Nanobody variants against a bacterial DUF5615 domain-containing protein

A glutamate that offers its backbone to the binder is the most distinctive residue of this site on a bacterial DUF5615 domain-containing protein. It lies in a strand beside a largely hydrophobic helix, and the binder, a 123-residue nanobody, reaches across both. All structures and binding effects described here are inferred by computation rather than measured.

Target sequence: MKFIVDAQLPPALAEWLGGQGHDAVHAMNSVGVHAPDSAVWDAAKREDRVIVTKDRDFAVWASARRAGPQVVWLRLGNATTHSLLAWLEPRWPSILALLLEETRLVEVRA

Starting nanobody: QVQLQESGGGLVQPGGSLRLSCAASGFTFSKYLMSWVRQAPGEGREWVSDILSGGSRAFYADSVKGRFTIARDNVKNTLYLLMDSLKSDDTAVYYCARRNKYTVTFDESDYHWGQGTQVTVSS

Predicted structure:
């Protein structure tokens, strides 16, 4: 699958997704780290990418809009890159299953 | 009212096999991703397997890959877990779970759970 990782998340997450066999970019290598959320949304829509974010605003947009990119909303507090990936790895099969079900919003909670 | 009833658990020796069933009612079974989750004594719940609503693809925890097979019958509204090559580490209560369509969590409030069926693997 194709992903865009929001600027608030580490670039290593995009690299990890690449290691899982996905086409993942970090926002710094797409729209830039200072781009507004609307730019990330529009880029994801244009490139058919799933947005991976910690930002509730993307979750609200995915729920409220009839069309647009799928969103993976990570409800994880401040964490090191290592802790984030350790938390995400056992959850990833379940996240991928919901994305393959064409779920518009996947909320991932601790 | 969502109802999930597991059956088929029991006592089995290491290397043995069991087939768990889950009868579903109170919702459109064929529209939901379904899961098996297990809980060993004194531990939190551990995700075991998912199957897509149409049954086209299944996902497994590393600890059960190659030994367990999830299946569903959307005509009979039944979920299955075929367990082969059972180990003592597989001893747990096994729950059939309907996932919230939008949420990945191990929080009980976001799933509809069955009562569970005990699987005991003992020499």
């Amino acid at each position: 699958m194709k992903f865009i990782v929001d600027a608030q998340l580490p670039p290593a997450l995009a690299e990890w997704l690449g290691g899982q066999g996905h086409d993942a970019v970090h926002a710094m290598n797409s729209v830039g780290v200072h781009a507004p959320d609307s730019a990330v949304w529009d880029a994801a829509k244009r490139e058919d990418r799933v947005i991976v974010t910690k930002d509730r605003d993307f979750a609200v947009w995915a729920s409220a809009r009839r069309a647009g990119p799928q969103v993976v909303w990570l409800r994880l507090g401040n964490a090191t890159t290592h802790s984030l990936l350790a938390w995400l790895e056992p959850r990833w099969p379940s996240i991928l299953a919901l994305l393959l079900e064409e779920t518009r919003l996947v909320e991932v909670r601790a | 009212q969502v109802q999930l009833q597991e059956s088929g658990g029991g006592l089995v020796q290491p290397g043995g096999s069991l087939r768990l069933s889950c009868a579903a009612s109170g919702f459109t079974f064929s529209k939901y991703l379904m899961s098996w989750v297990r809980q060993a004594p004194g531990e939190g719940r551990e995700w075991v397997s998912d199957i897509l609503s149409g049954g086209s693809r299944a996902f497994y925890a590393d600890s059960v890959k190659g030994r367990f097979t999830i299946a569903r019958d959307n005509v009979k509204n039944t979920l299955y877990l075929l367990m082969d090559s059972l180990k003592s580490d597989d001893t747990a209560v096994y729950y059939c779970a309907r996932r919230n369509k939008y949420t990945v969590t191990f929080d009980e409030s976001d799933y509809h759970w069955g009562q569970g069926t005990q699987v005991t693997v003992s020499s």

Numbering is sequential along each chain and follows no antibody scheme. At the start, binder Tyr102 and Val104 in CDR3 pair with the backbone of that glutamate, target Glu107. On the helix, binder Phe59 covers target Pro93, Leu96, Ala97 and Leu100, while binder Asp50 and Ser53 hydrogen-bond to target Ser94 and Glu101, respectively. Every substitution is in the binder, and each mutant is built on the running best, which changes only when a mutant outranks it.

1. Aspartate in place of Tyr102, in CDR3, improves predicted target engagement over the starting design. The tyrosine rests on target Thr103 and pairs with the Glu107 backbone, whereas the aspartate pairs with the backbones of target Arg104 and Leu105. This new alignment along the strand seems to outweigh a lost salt bridge between binder Asp110 and target Arg109. Asp102 is carried forward.

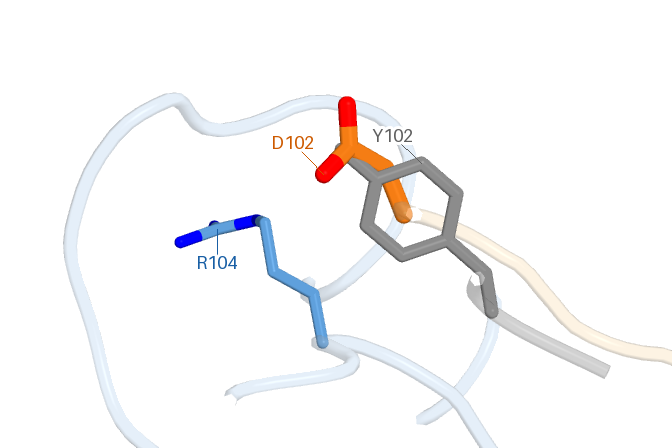
Aspartate (orange) in place of Tyr102 (gray) near target Arg104 (blue), with the old binder laid onto the new pose. The close-ups each come from a single predicted structure, whose polar contacts are dashed; a bond that most other predictions lack is treated as absent in the text.

2. The CDR2 mutant with arginine in place of Leu52, histidine in place of Ser53 and methionine in place of Arg57 is expected to bind far more weakly than the running best. The original residues hold target Ala97, Leu100 and Glu101 at the end of the helix. No reliable pose emerges, and the damage cannot be assigned to one substitution.

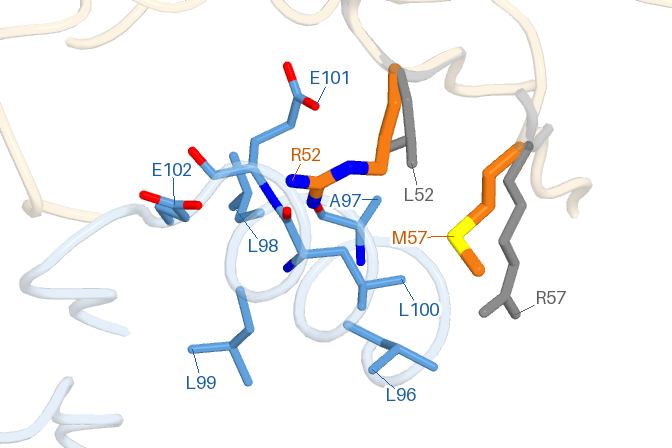
Arginine and methionine in place of Leu52 and Arg57, laid onto the earlier pose near target Ala97, Leu100 and Glu101.

3. When CDR3 takes histidine in place of Asp102, isoleucine in place of Thr103 and leucine in place of Phe106, the modelled complex is weaker. The pose shifts: His102 pairs with target Glu107, Ile103 meets target Arg109 instead of Leu105, and Leu106 leaves the groove between helix and strand for target Pro90 and Arg91. The loop appears to slip, though the three effects are not separated.

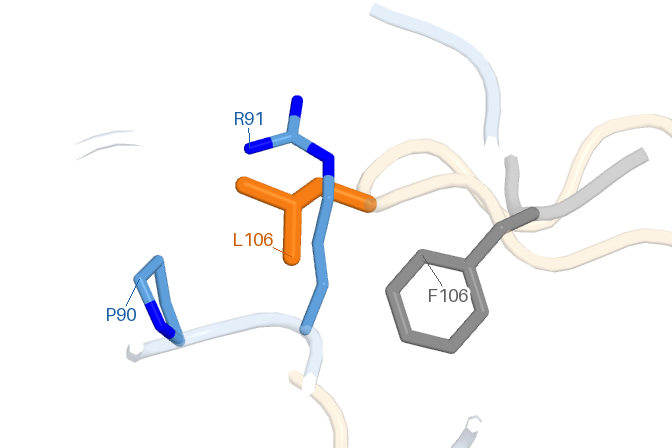
Leucine in place of Phe106 near target Pro90 and Arg91, with the old binder laid onto the new pose.

4. Aspartate in place of Phe106 reduces predicted engagement. The phenylalanine lies against target Arg91, Ser94, Ile95, Leu98 and Val108 and pairs with the Glu107 backbone. The aspartate has only a salt bridge to target Arg91, probably poor compensation for vacating a hydrophobic groove.

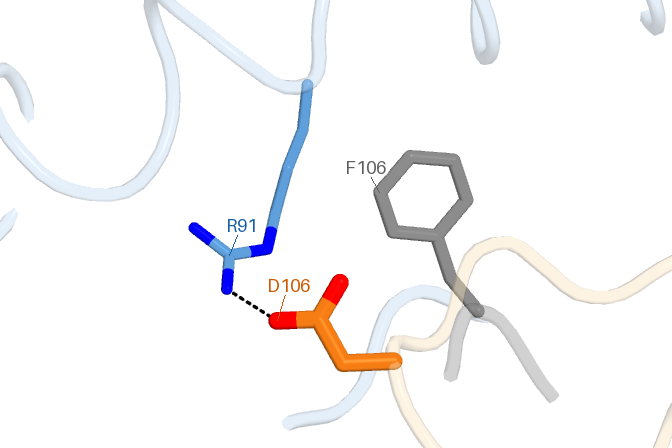
Aspartate in place of Phe106 near target Arg91, with the old binder laid onto the new pose.

5. The mutant with methionine in place of Arg57, in CDR2, is expected to bind more weakly than the running best. Both side chains lean on target Leu100, so the local contact does not explain the result. Farther away, hydrogen bonds disappear between binder Asp102 and target Leu105, and between binder Thr105 and target Glu107.

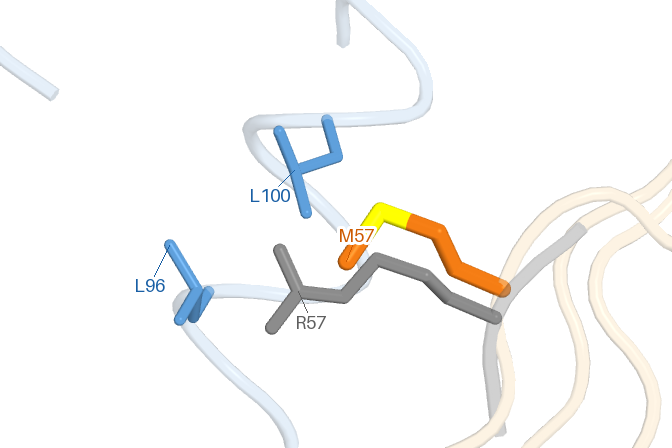
Methionine in place of Arg57, beside target Leu96 and Leu100.

6. With methionine in place of Val104, in CDR3, the computed complex is weaker. Methionine keeps the contact with target Leu98 and the backbone bond to Glu107, but gives up target Thr103 and the backbone bond to Leu105. Valine, short and beta-branched, favors an extended backbone and probably supports strand pairing better.

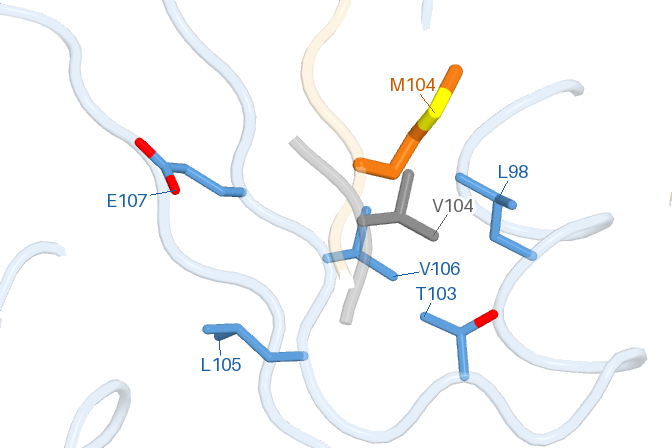
Methionine in place of Val104, among target Leu98, Thr103, Leu105 and Glu107.

7. Isoleucine in place of Thr103, on its own, improves predicted engagement. Threonine touches only target Leu105, while the larger, nonpolar isoleucine also reaches target Ser63. Binder Asp102 gains packing and a salt bridge with target Arg104, although binder Arg99 loses its hydrogen bond to target Ser94. Fuller packing may seat this end of CDR3 better, and Ile103 is kept.

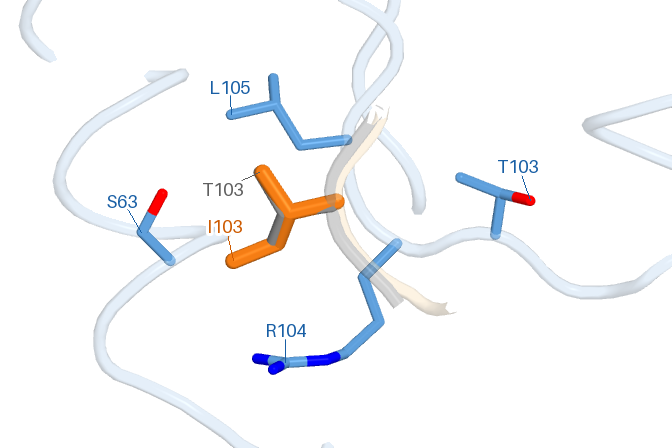
Isoleucine in place of binder Thr103, near target Ser63, Arg104 and Leu105.

8. The mutant with aspartate in place of Ser53, methionine in place of Phe59 and tyrosine in place of Ile103 is predicted to bind far more weakly. It alters the residues that bond to target Glu101, cover the helix face and reach target Ser63. An acid beside Glu101 could be repelled, but without a dependable pose the cause stays open.

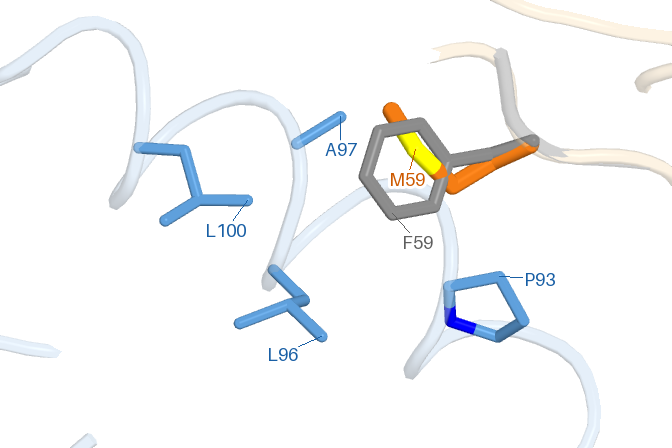
Methionine in place of Phe59, laid onto the earlier pose near target Pro93, Leu96, Ala97 and Leu100.

9. When tyrosine in place of Asp102, threonine in place of Ile103 and proline in place of Phe106 are introduced, the predicted complex is much weaker. All three original residues lie along the target strand, and the mutant cannot be placed with confidence. Proline lacks the amide hydrogen used in strand pairing and tyrosine cannot form the salt bridge to target Arg104, so either may contribute.

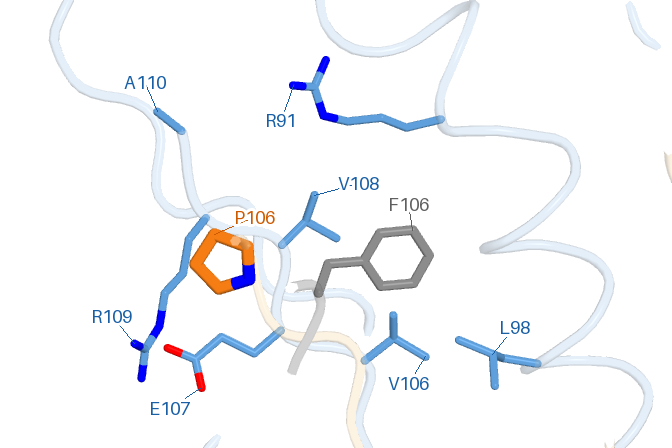
Proline in place of Phe106, laid onto the earlier pose near target Leu98, Glu107 and Val108.

10. Tyrosine in place of Arg57, histidine in place of Arg99 and threonine in place of Ile103 together sharply reduce predicted engagement. The replaced residues touch target Leu100, Leu98, and Ser63 with Leu105, respectively. With CDR2 and CDR3 changed at once and no trustworthy pose, the individual effects are unknown.

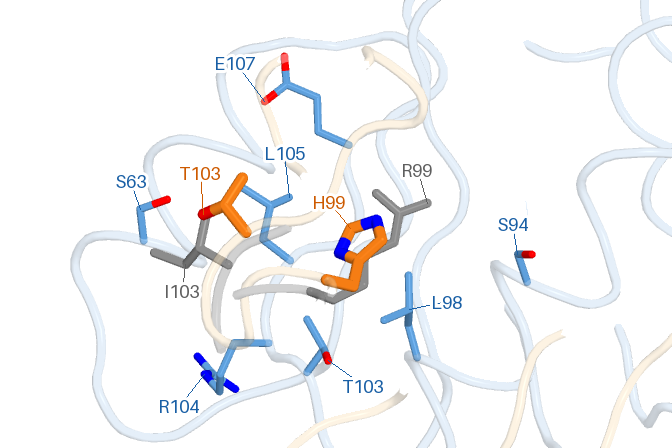
Threonine and histidine in place of Ile103 and Arg99, near target Ser63, Leu98 and Leu105.

11. The mutant with only tyrosine in place of Asp102 is expected to bind far more weakly than the running best. It trades the salt bridge to target Arg104 and backbone bonds to Arg104 and Leu105 for packing on target Thr103 and pairing with Glu107. The pose shifts, bringing binder Ile103 against target Glu107 and Arg109. As in mutant 1, aspartate seems to help set the loop's alignment.

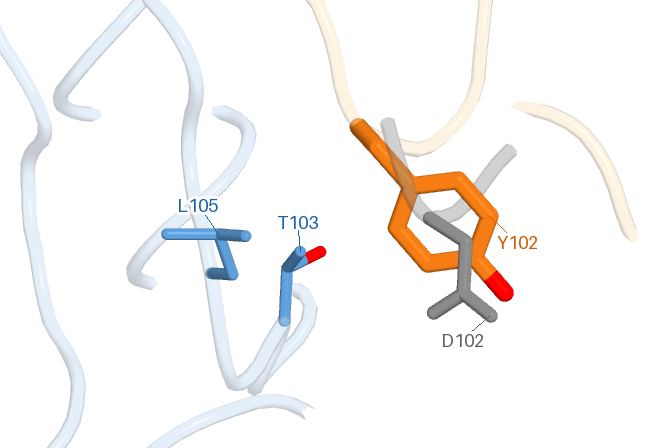
Tyrosine in place of Asp102 near target Thr103 and Leu105, with the old binder laid onto the new pose.

12. With serine in place of Leu52, methionine in place of Ser53 and tryptophan in place of Asp102, the modelled complex is far weaker. The outgoing side chains supply helix packing, hydrogen bonding to target Glu101 and the charge partner for target Arg104. No credible pose remains, perhaps because both halves of the interface are disturbed.

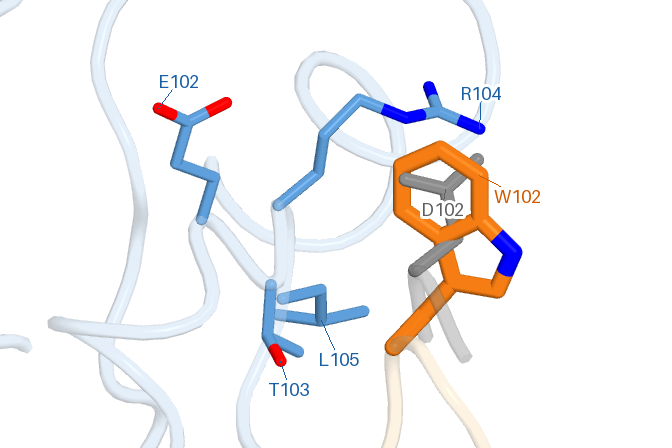
Tryptophan in place of Asp102, laid onto the earlier pose near target Thr103, Arg104 and Leu105.

13. Leucine in place of Asp50, in CDR2, lowers predicted engagement. Aspartate hydrogen-bonds to target Ser94 and touches Ala97, whereas leucine touches both without the bond. Binder Asp102 also loses its backbone bond to target Arg104, and binder Trp47 and Arg99 lose some helix packing. Nonpolar bulk appears a poor substitute for the small acid.

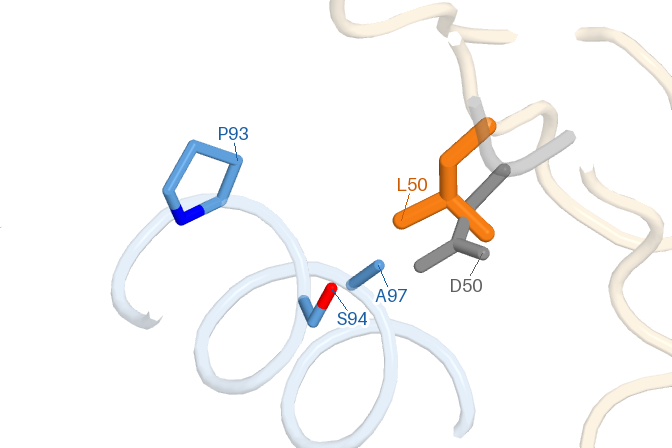
Leucine in place of Asp50, facing target Pro93, Ser94 and Ala97.

14. The mutant with leucine in place of Phe106, now alone, is expected to bind more strongly and becomes the running best. Leucine retains target Ser94, Ile95 and Val108 and the Glu107 backbone bond, while releasing target Leu98 and Val106. The contacts show no gain, though a smaller hydrophobe may fit the groove more easily. Since Ile103 and Leu106 each help as single substitutions, His102 becomes the likeliest liability in mutant 3.

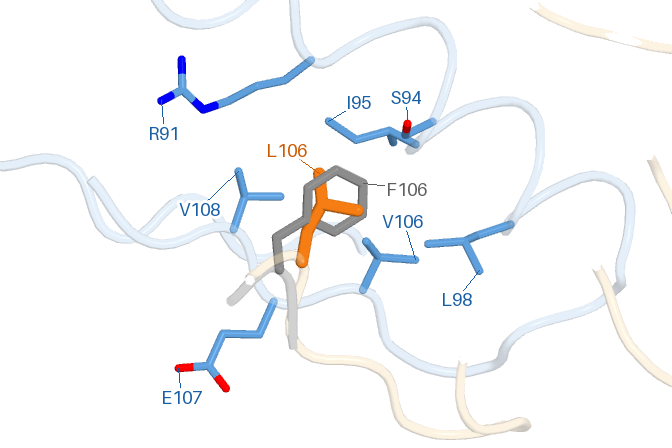
Leucine in place of Phe106, among target Ser94, Ile95, Glu107 and Val108.

15. When tyrosine is introduced in place of Arg99, in CDR3, the computed complex is weaker. Either residue rests on target Leu98, so the contacts offer no explanation. Arginine's charge or flexibility may matter.

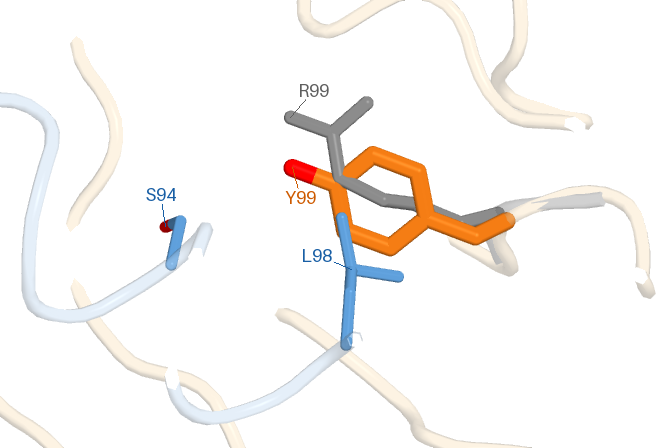
Tyrosine in place of Arg99, near target Ser94 and Leu98.

16. Aspartate in place of Lys31 in CDR1, with valine in place of Leu52 and aspartate in place of Gly54 in CDR2, improves predicted engagement. Position 31 only grazes target Glu101 before and after, and position 54 has no lasting contact. Val52 keeps target Glu101 but lets go of Ala97 and Leu100. These contacts do not account for the gain, which belongs to the set, and all three are carried forward.

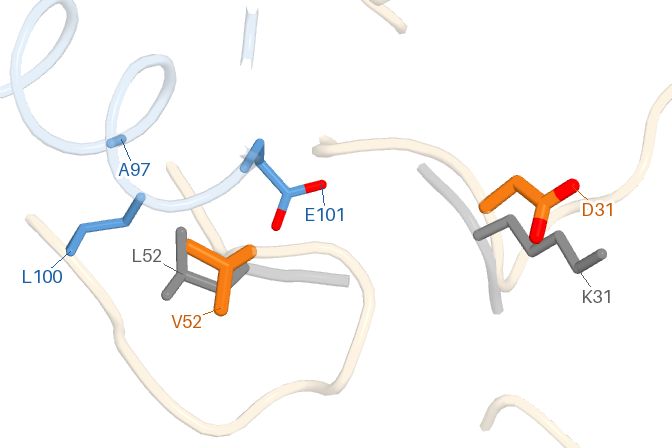
Valine and aspartate in place of Leu52 and Lys31, near target Ala97, Leu100 and Glu101.

17. The mutant with histidine in place of Asp50 is predicted to bind far more weakly. Histidine preserves the hydrogen bond to target Ser94 and adds packing on Ser94 and Ala97, while binder Ile103 loses touch with target Arg104. That hardly explains so large a drop. Taken with mutant 13, it suggests that aspartate's size or charge matters beyond the hydrogen bond.

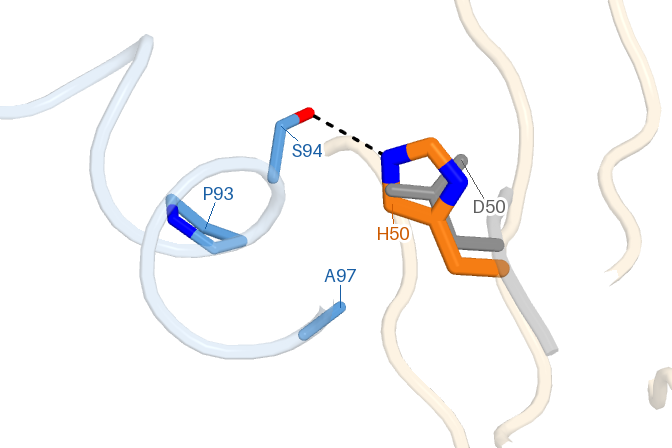
Histidine in place of Asp50, facing target Pro93, Ser94 and Ala97.

18. With leucine in place of Asp107, in CDR3, the modelled complex is much weaker. A salt bridge to target Arg109 gives way to simple packing, and binder Ile103 again parts from target Arg104. This end of the strand apparently needs a charge partner.

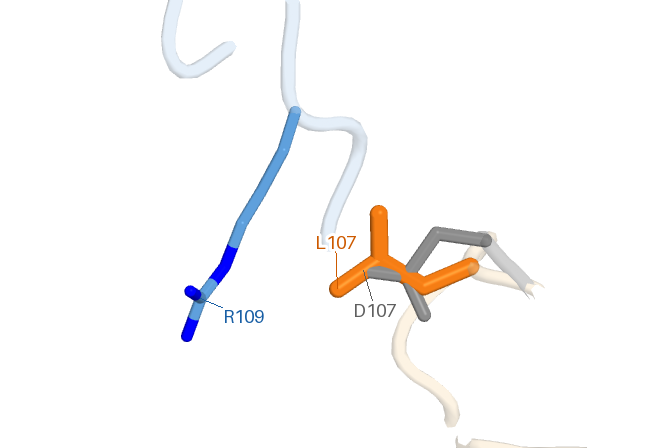
Leucine in place of Asp107, beside target Arg109.

19. Threonine in place of Ile103 greatly reduces predicted engagement. Isoleucine spans target Ser63, Arg104 and Leu105, whereas threonine reaches only the last. This agrees with mutant 7 and suggests that the extra nonpolar reach is valuable.

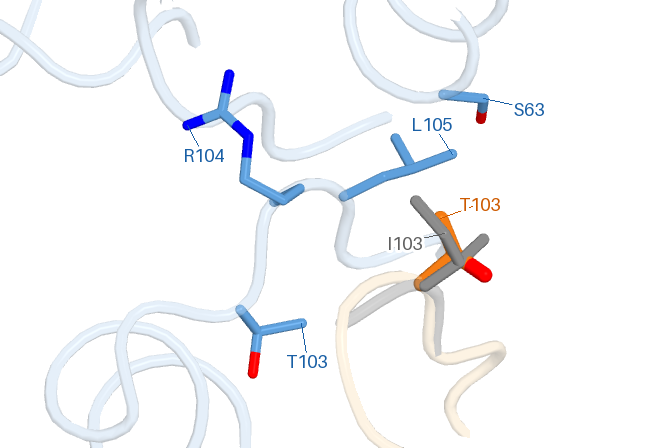
Threonine in place of Ile103, near target Ser63, Arg104 and Leu105.

The best design overall is mutant 16, which ranks far above the start and has a confidently predicted interface. It differs from the starting nanobody by Asp31, Val52, Asp54, Asp102, Ile103 and Leu106.

Final sequence: QVQLQESGGGLVQPGGSLRLSCAASGFTFSDYLMSWVRQAPGEGREWVSDIVSDGSRAFYADSVKGRFTIARDNVKNTLYLLMDSLKSDDTAVYYCARRNKDIVTLDESDYHWGQGTQVTVSS

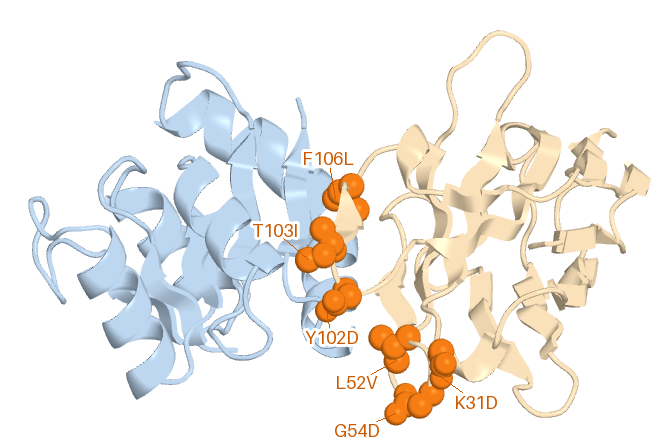
The whole final complex, with the target pale blue, the binder pale orange and side chains that differ from the start as orange spheres.

The predictions favor a CDR3 that pairs backbone to backbone with target Arg104, Leu105 and Glu107, with an acid at each end: binder Asp102 for target Arg104 and binder Asp107 for target Arg109. Between those acids they favor branched nonpolar side chains, namely isoleucine at 103, valine at 104 and leucine at 106, where phenylalanine also fits but ranks lower.

Against the helix, the preferred binder keeps aspartate at 50, facing target Ser94, and arginines at 57 and 99, against target Leu100 and Leu98. Binder Ser53 bonds to target Glu101 and binder Phe59 covers the hydrophobic helix face, but both are varied only in combinations, as are positions 31, 52 and 54, so their individual needs are less certain.

In the binder, the predictions disfavor tyrosine at 102 or 99, threonine at 103, methionine at 57 or 104, aspartate at 106, and leucine or histidine at 50. They also disfavor trading the salt bridge at 107 for nonpolar contact.